Scientist: What is the starting design, and how does it sit on its target?

The target is the chemotaxis protein CheW from Thermonema: MDSKQPFQTEANMPEETHLRVQLICLQVGKEYYALPIEQVKEIVTLHHITPVPLTRQFVLGVTNIRGNIIPIIQAERLFETLATEQNDDSPHKPFVIVIDGKNYLLGVLVHRLPETLNVKEKDIDRSPHIIQSEVGDQSYIKGIIRLPNRMVVLLDFHQLVESELMNQMVID

The starting design is a 64-residue minibinder: SIYQPKPSELPEYIRRRLREEYGLTDEDIDNLEPVFAYDENGNYAFWAMFRGRLIILTGKEEEQ

This is the structural model for those sequences.
């Protein structure tokens, strides 16, 4: 072998190119959001809600899903800070995304069936400056995923719930 | 059927969770304006706002 250095690099692939992230993608109005699938216990059709007359405007009521009493909130109320468009009033079947929190289960009412979205970690733009310029500076915004026909905002849903409910109390 | 309690004293199992999981004092708990719903099997949901923090509890009433 003469003086040229043969490259001995074919075995060293970057690990991050193999990471896959499973997300639940939902539509609220005209905006698309995603959350890690690990934060979702299940997605069900809402058949019945028991109104709670003492509930503040944020919670619609409760429902029983397989022996769990779960409070139900509207996705539109949860995403008010992020929303920049008029509400979507298209008729749709109500679905509930059941969020598995540390101490609770919480149902988020959406009007379109959520989709599963599979992406590679490298396809998630996590640059803080890009997030701030395109969406906002809230800490629960974890990234942006650009698809051919839409932009999807990746959120940490546990942080979103706590942050946005605090905002509702202050604005009252 | 789902029951919603009278505005009376919260059950001790709820008060215990509030102390242990959220660090509230008994005075804090007494000043909450909670929503509490439960059924005949002891399944429940509870939520309240406290100093800008959402408190949510769900579960089933534990045996003593």

Colleague: The structures and outcomes here all come from computation and remain unverified by measurement. The binder lays three strands against a largely hydrophobic surface, with its W47 on target V52, V59, V62 and P71. Binder I2 and Q4 meet the loop around target P51, while binder R17 and T58 hydrogen-bond to the backbone of target N103.

Scientist: Does E33→P/N43→D/I56→V/L57→F lose or gain affinity relative to the start, our first reference?

Colleague: It is predicted to lose a great deal, and has no reliable pose. In the reference, binder N43 rests on target I69 and binder I56 on target Y104 and L106, while the other mutated residues only graze the surface. Valine may cover less of that patch, but no mutation can be singled out.

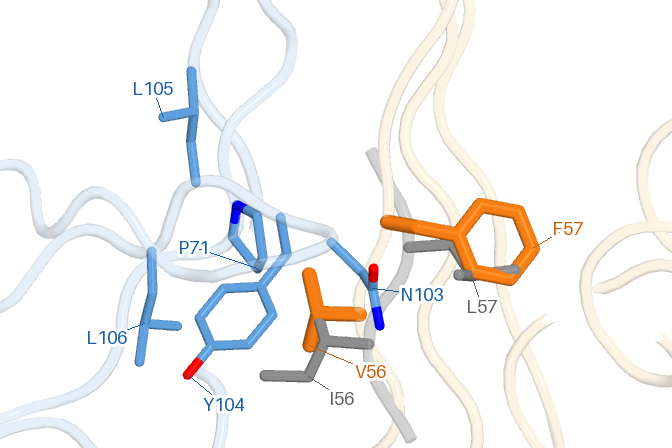
I56→V/L57→F laid onto the reference pose near target Y104 and L106, with old side chains gray, new ones orange and target residues blue. These views use one predicted model apiece and draw its polar contacts as dashes; the description keeps to bonds found in a majority of the models.

Scientist: Would I2→N/R17→H/N43→T/W47→F disrupt binding?

Colleague: Yes, severely, the model suggests, and the placement becomes uncertain. Binder I2 normally covers target T50, V62 and I69, which asparagine should suit poorly. Shortening binder R17 and shrinking W47 could also cost contact.

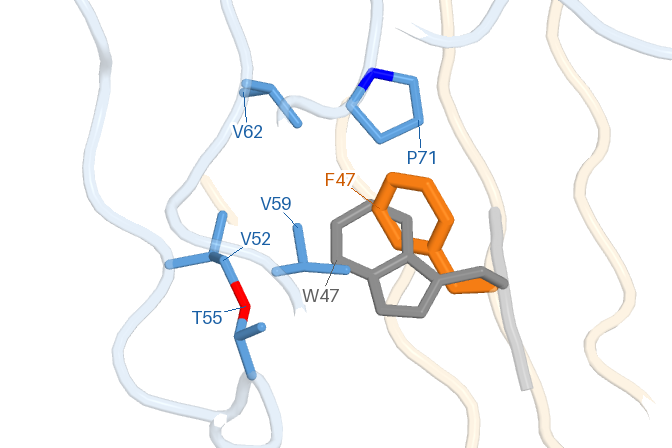
W47→F laid onto the reference pose near target V52, V59, V62 and P71.

Scientist: Does Q4→L/A45→H/W47→A/L57→N improve binding?

Colleague: No, predicted binding declines sharply, leaving no dependable pose. Among other possible causes, alanine removes the ring of binder W47, and histidine may crowd the spot where binder A45 meets target I69 and P71.

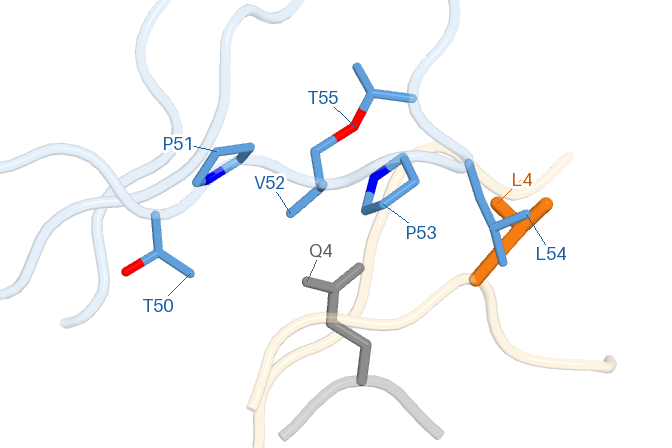
Q4→L laid onto the reference pose near target P51, V52 and P53.

Scientist: Verdict on R17→K/D39→K?

Colleague: Detrimental in the prediction, with no clear placement. Lysine may not reproduce the hydrogen bond from binder R17 to target N103, and the other mutation reverses a charge beside target I69. Either could matter.

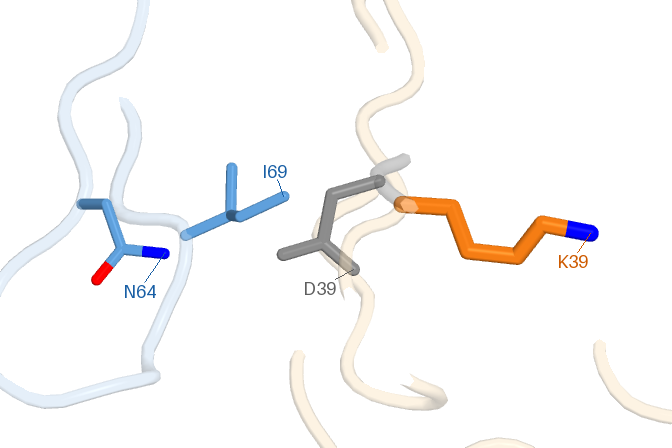
D39→K laid onto the reference pose near target N64 and I69.

Scientist: True or false: Q4→Y would favor binding.

Colleague: True, as modelled, and it becomes the reference. The glutamine hydrogen-bonded to the backbone of target P51; tyrosine gives that up and lies against target V52 and L54, plausibly a good home for a ring. Binder D39 also gains a hydrogen bond to target N64.

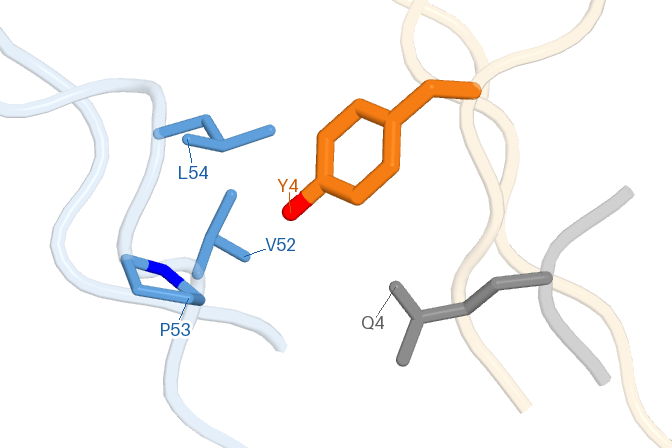
Q4→Y near target V52, P53 and L54, with the old binder laid onto the new pose.

Scientist: Does M49→T lose or gain affinity?

Colleague: Neither, by the prediction, so methionine stays. It only brushes target L165, whereas threonine meets target M169. Exchanging these peripheral contacts seems to matter little.

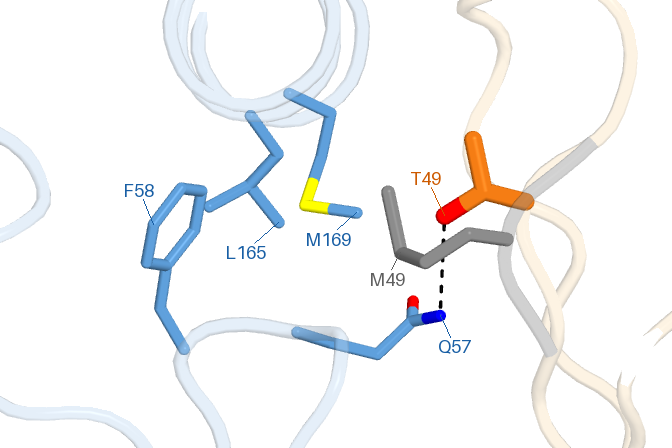
M49→T near target L165 and M169.

Scientist: Would T58→D disrupt binding?

Colleague: Yes, the computed loss is large, and no trustworthy pose remains. Binder T58 pairs backbone to backbone with target N103, leans on Y104 and hydrogen-bonds to the L105 backbone. Aspartate lacks threonine's methyl and hydroxyl, and its charge probably fits badly there.

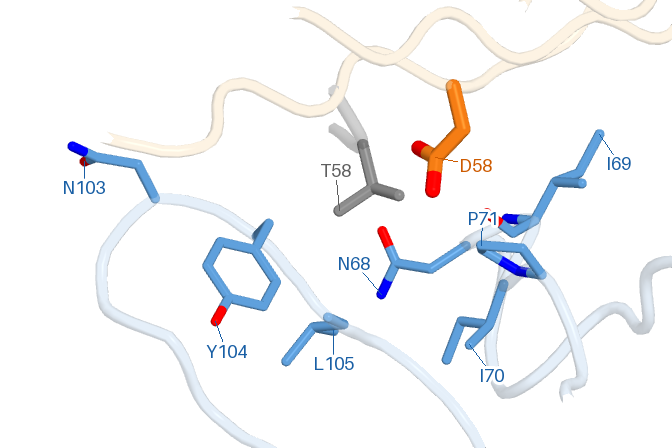
T58→D near target N103, Y104 and L105.

Scientist: Does E21→D/V35→D improve binding?

Colleague: Yes, predicted binding improves, and both are kept. Binder residue 21 still touches target N103. Residue 35 trades a faint contact with target V52 for faint ones with L54 and R56, whose positive charge may suit aspartate. Binder Y4 also picks up hydrogen bonds to the backbone of target T50 and P51, so the credit is unclear.

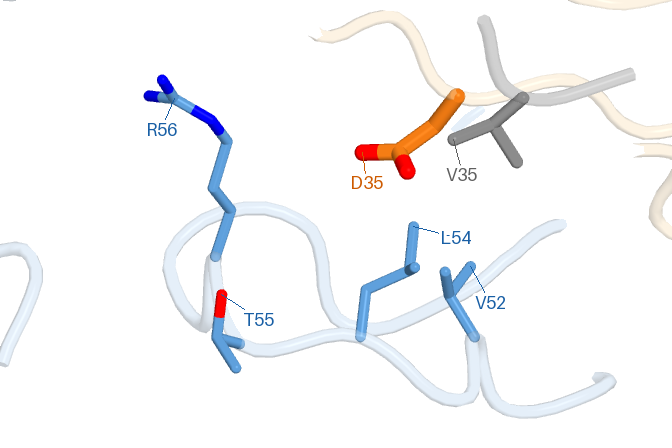
V35→D near target V52, L54 and R56.

Scientist: Verdict on I2→L/W47→L?

Colleague: Strongly detrimental in the model, which cannot place the binder reliably. Both replacements stay hydrophobic, so shape or size probably matters around target V62, which both original residues touch.

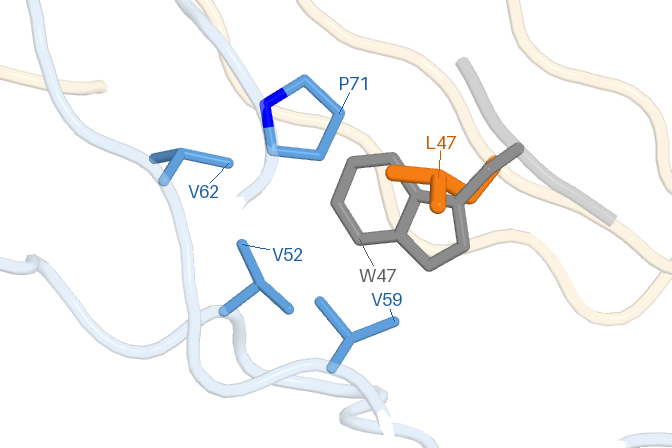
W47→L near target V52, V59, V62 and P71.

Scientist: True or false: S1→E/E9→D/M49→I/L54→A would favor binding.

Colleague: True in the prediction, and this is the new reference. Binder positions 1 and 9 make no lasting contact before or after. Binder I49 keeps target F58 but loses M166, while binder A54 touches both, as the leucine did. The backbone bond between binder T58 and target N103 returns. Smaller bulk may let the strand settle, though no mutation is isolated.

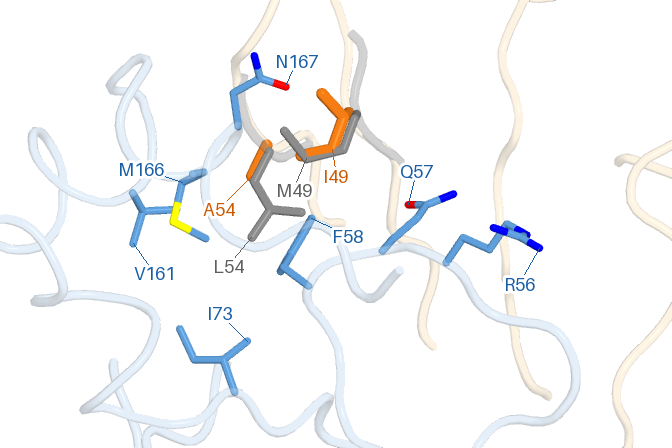
M49→I/L54→A near target F58 and M166.

Scientist: Does D21→N/I49→A lose or gain affinity?

Colleague: It is expected to lose affinity. Binder N21 adds a hydrogen bond to target N103, but residue 49 leaves target F58 for M169. Binder A54 also loses target M166, and binder I56 swaps target L106 for L165. The altered packing may outweigh the new bond.

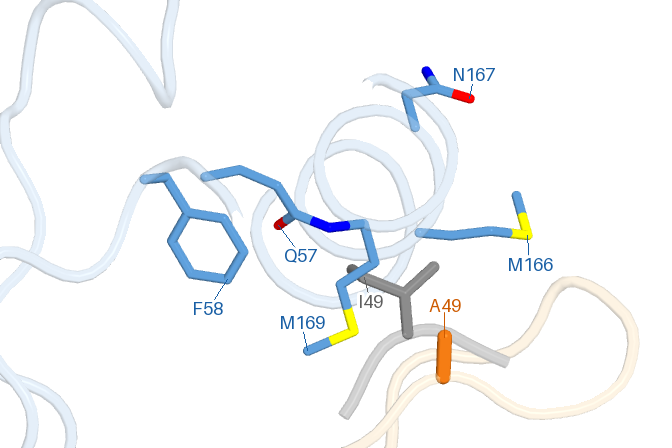
I49→A near target F58 and M169.

Scientist: Would I2→V disrupt binding?

Colleague: Yes, predicted binding weakens. Isoleucine touches target T50 and I69, while valine touches T50 and V62. The shorter side chain apparently cannot span the same surface.

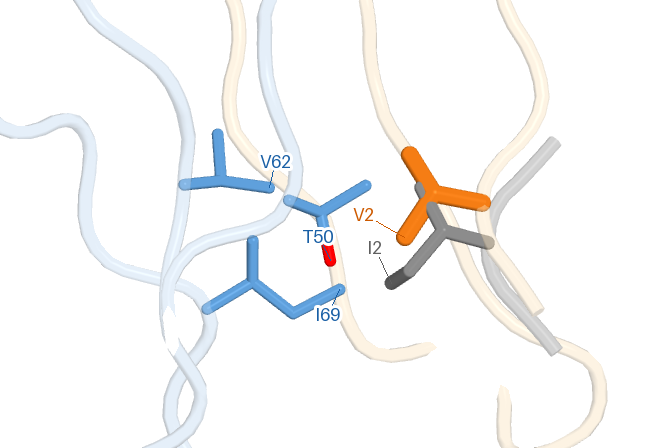
I2→V near target T50, V62 and I69.

Scientist: Does D21→E/Y38→N/N43→G/A45→L improve binding?

Colleague: No, it falls steeply in the model, and the pose is unresolved. In the reference, binder N43 hydrogen-bonds to the backbone of target G67, and binder A45 sits against target I69 and P71. Glycine could undo the former and leucine crowd the latter, though the other mutations may contribute.

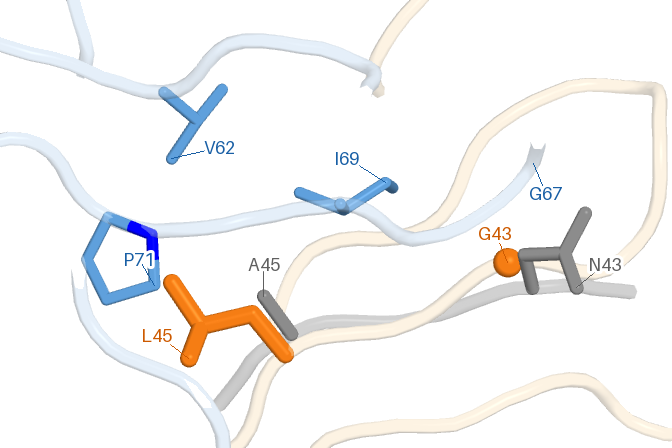
A45→L/N43→G near target G67, I69 and P71.

Scientist: Verdict on D21→F/D35→N/N43→L/Y44→W?

Colleague: Very detrimental, as computed. Binder L43 touches target G67 but loses the hydrogen bond, N35 makes no stable contact, and F21 and W44 keep their predecessors' neighbors. Binder R17 also loses its bond to target N103, and W47 slips off target P71. Added bulk seemingly does not make up for these losses.

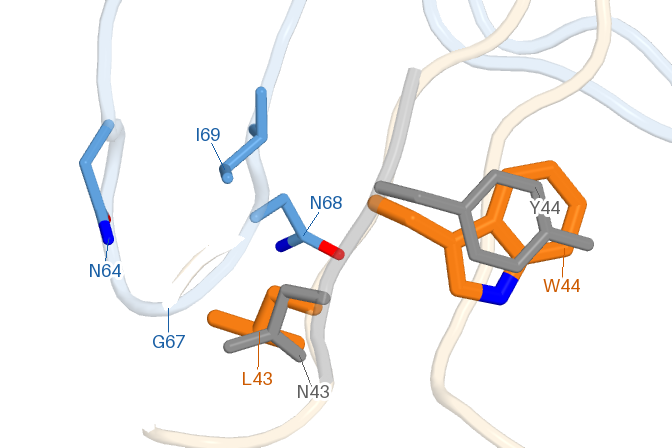
N43→L/Y44→W near target G67 and I69.

Scientist: True or false: A54→I would favor binding.

Colleague: False; it is predicted to disfavor binding. The binder's residue keeps target F58 but exchanges M166 for L165. Together with the earlier move away from leucine, this suggests a small side chain fits better.

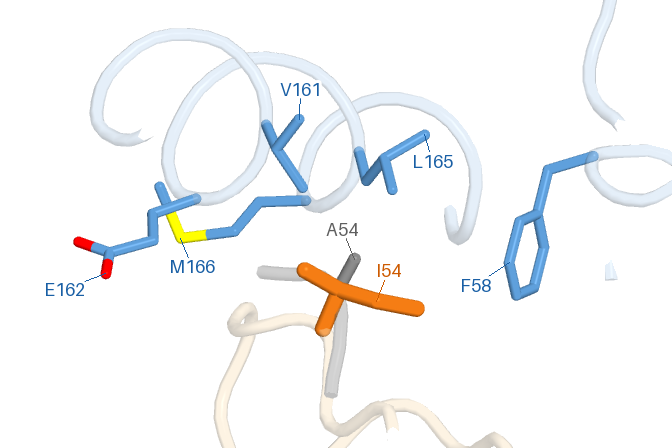
A54→I near target F58, L165 and M166.

Scientist: Does A37→G lose or gain affinity?

Colleague: It loses heavily in the prediction, with no convincing pose. Binder A37 hardly reaches target I69, so contacts don't explain this. Glycine may destabilize the binder's strand.

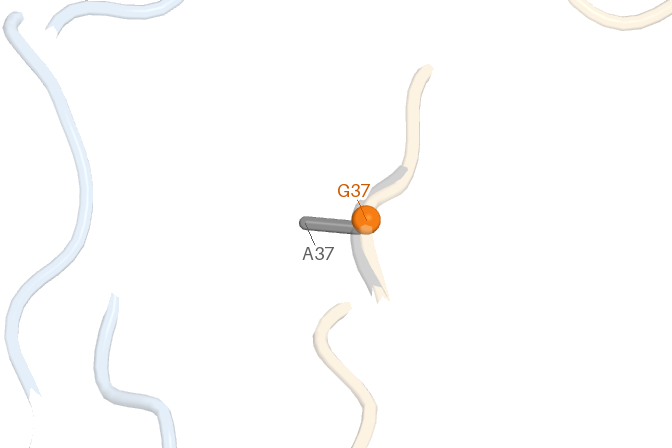
A37→G, with no target residue close enough to draw.

Scientist: Would D39→S disrupt binding?

Colleague: No, it enhances predicted binding and is carried forward. The aspartate lay against target I69, whereas serine has no persistent contact. The pose shifts: binder F36 moves onto target V52 and V59, and W47 leaves target V52 and V62. Removing a charge beside a hydrophobic residue may allow this, consistent with lysine not helping in the earlier pair.

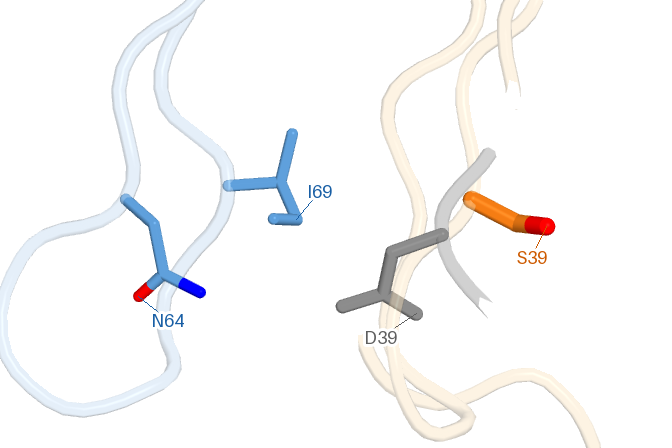
D39→S near target N64 and I69.

Scientist: Does Y13→E improve binding?

Colleague: No, modelled binding drops greatly, and the placement is lost. Binder Y13 has no consistent target contact, so the interface offers no explanation. It may support the binder's own fold from the first helix.

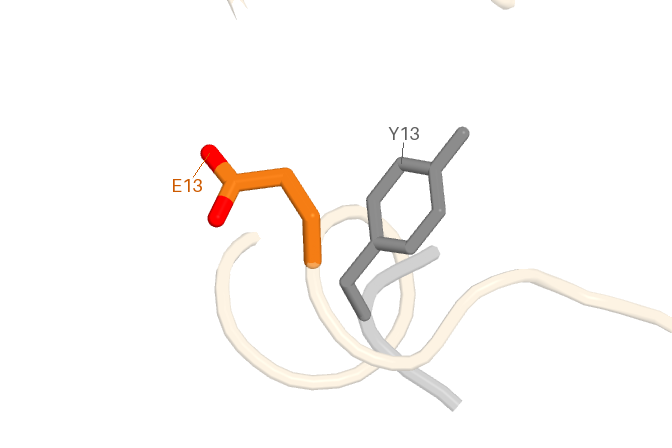
Y13→E, with no target residue close enough to draw.

Scientist: Which design is best overall?

Colleague: The one carrying S1→E/Q4→Y/E9→D/E21→D/V35→D/D39→S/M49→I/L54→A. It is predicted to bind far better than the start, with a confidently modelled interface.

Its sequence is: EIYYPKPSDLPEYIRRRLREDYGLTDEDIDNLEPDFAYSENGNYAFWAIFRGRAIILTGKEEEQ

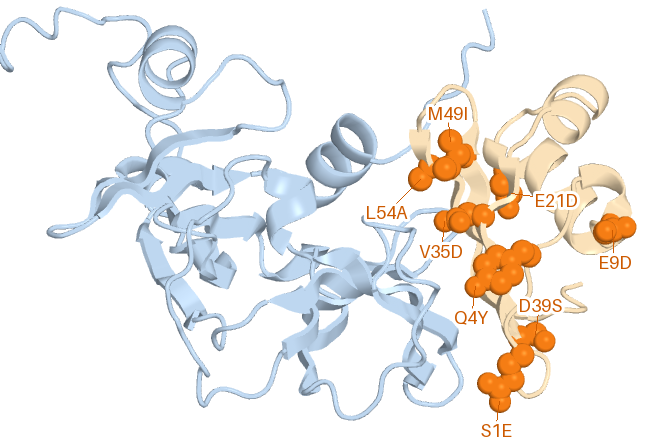
The final complex, with the target pale blue, the binder pale orange and side chains that differ from the start as orange spheres.

Scientist: What does this target want from a binder?

Colleague: The predictions favor aromatic cover over its hydrophobic face. In the final pose, binder F36 lies on target V52, V59 and V62, binder Y38 on target T50, V62 and I69, and binder W47 on target V59, P71, I73, L106 and L165. Isoleucine at binder 2 and 56 extends that cover.

Polar contacts surround it. Binder T58 and R17 bond to the backbone of target N103, binder N43 to that of G67, and binder R53 to the backbone around E162. Binder D35 forms a salt bridge with target R56.

The model also prefers tyrosine at binder 4, alanine at 54 and a small neutral residue at 39. It argues against aspartate at 58, valine at 2, glycine at 37 and glutamate at 13. Shrinking W47 or enlarging A45 looks risky too, though those changes only appear alongside other mutations.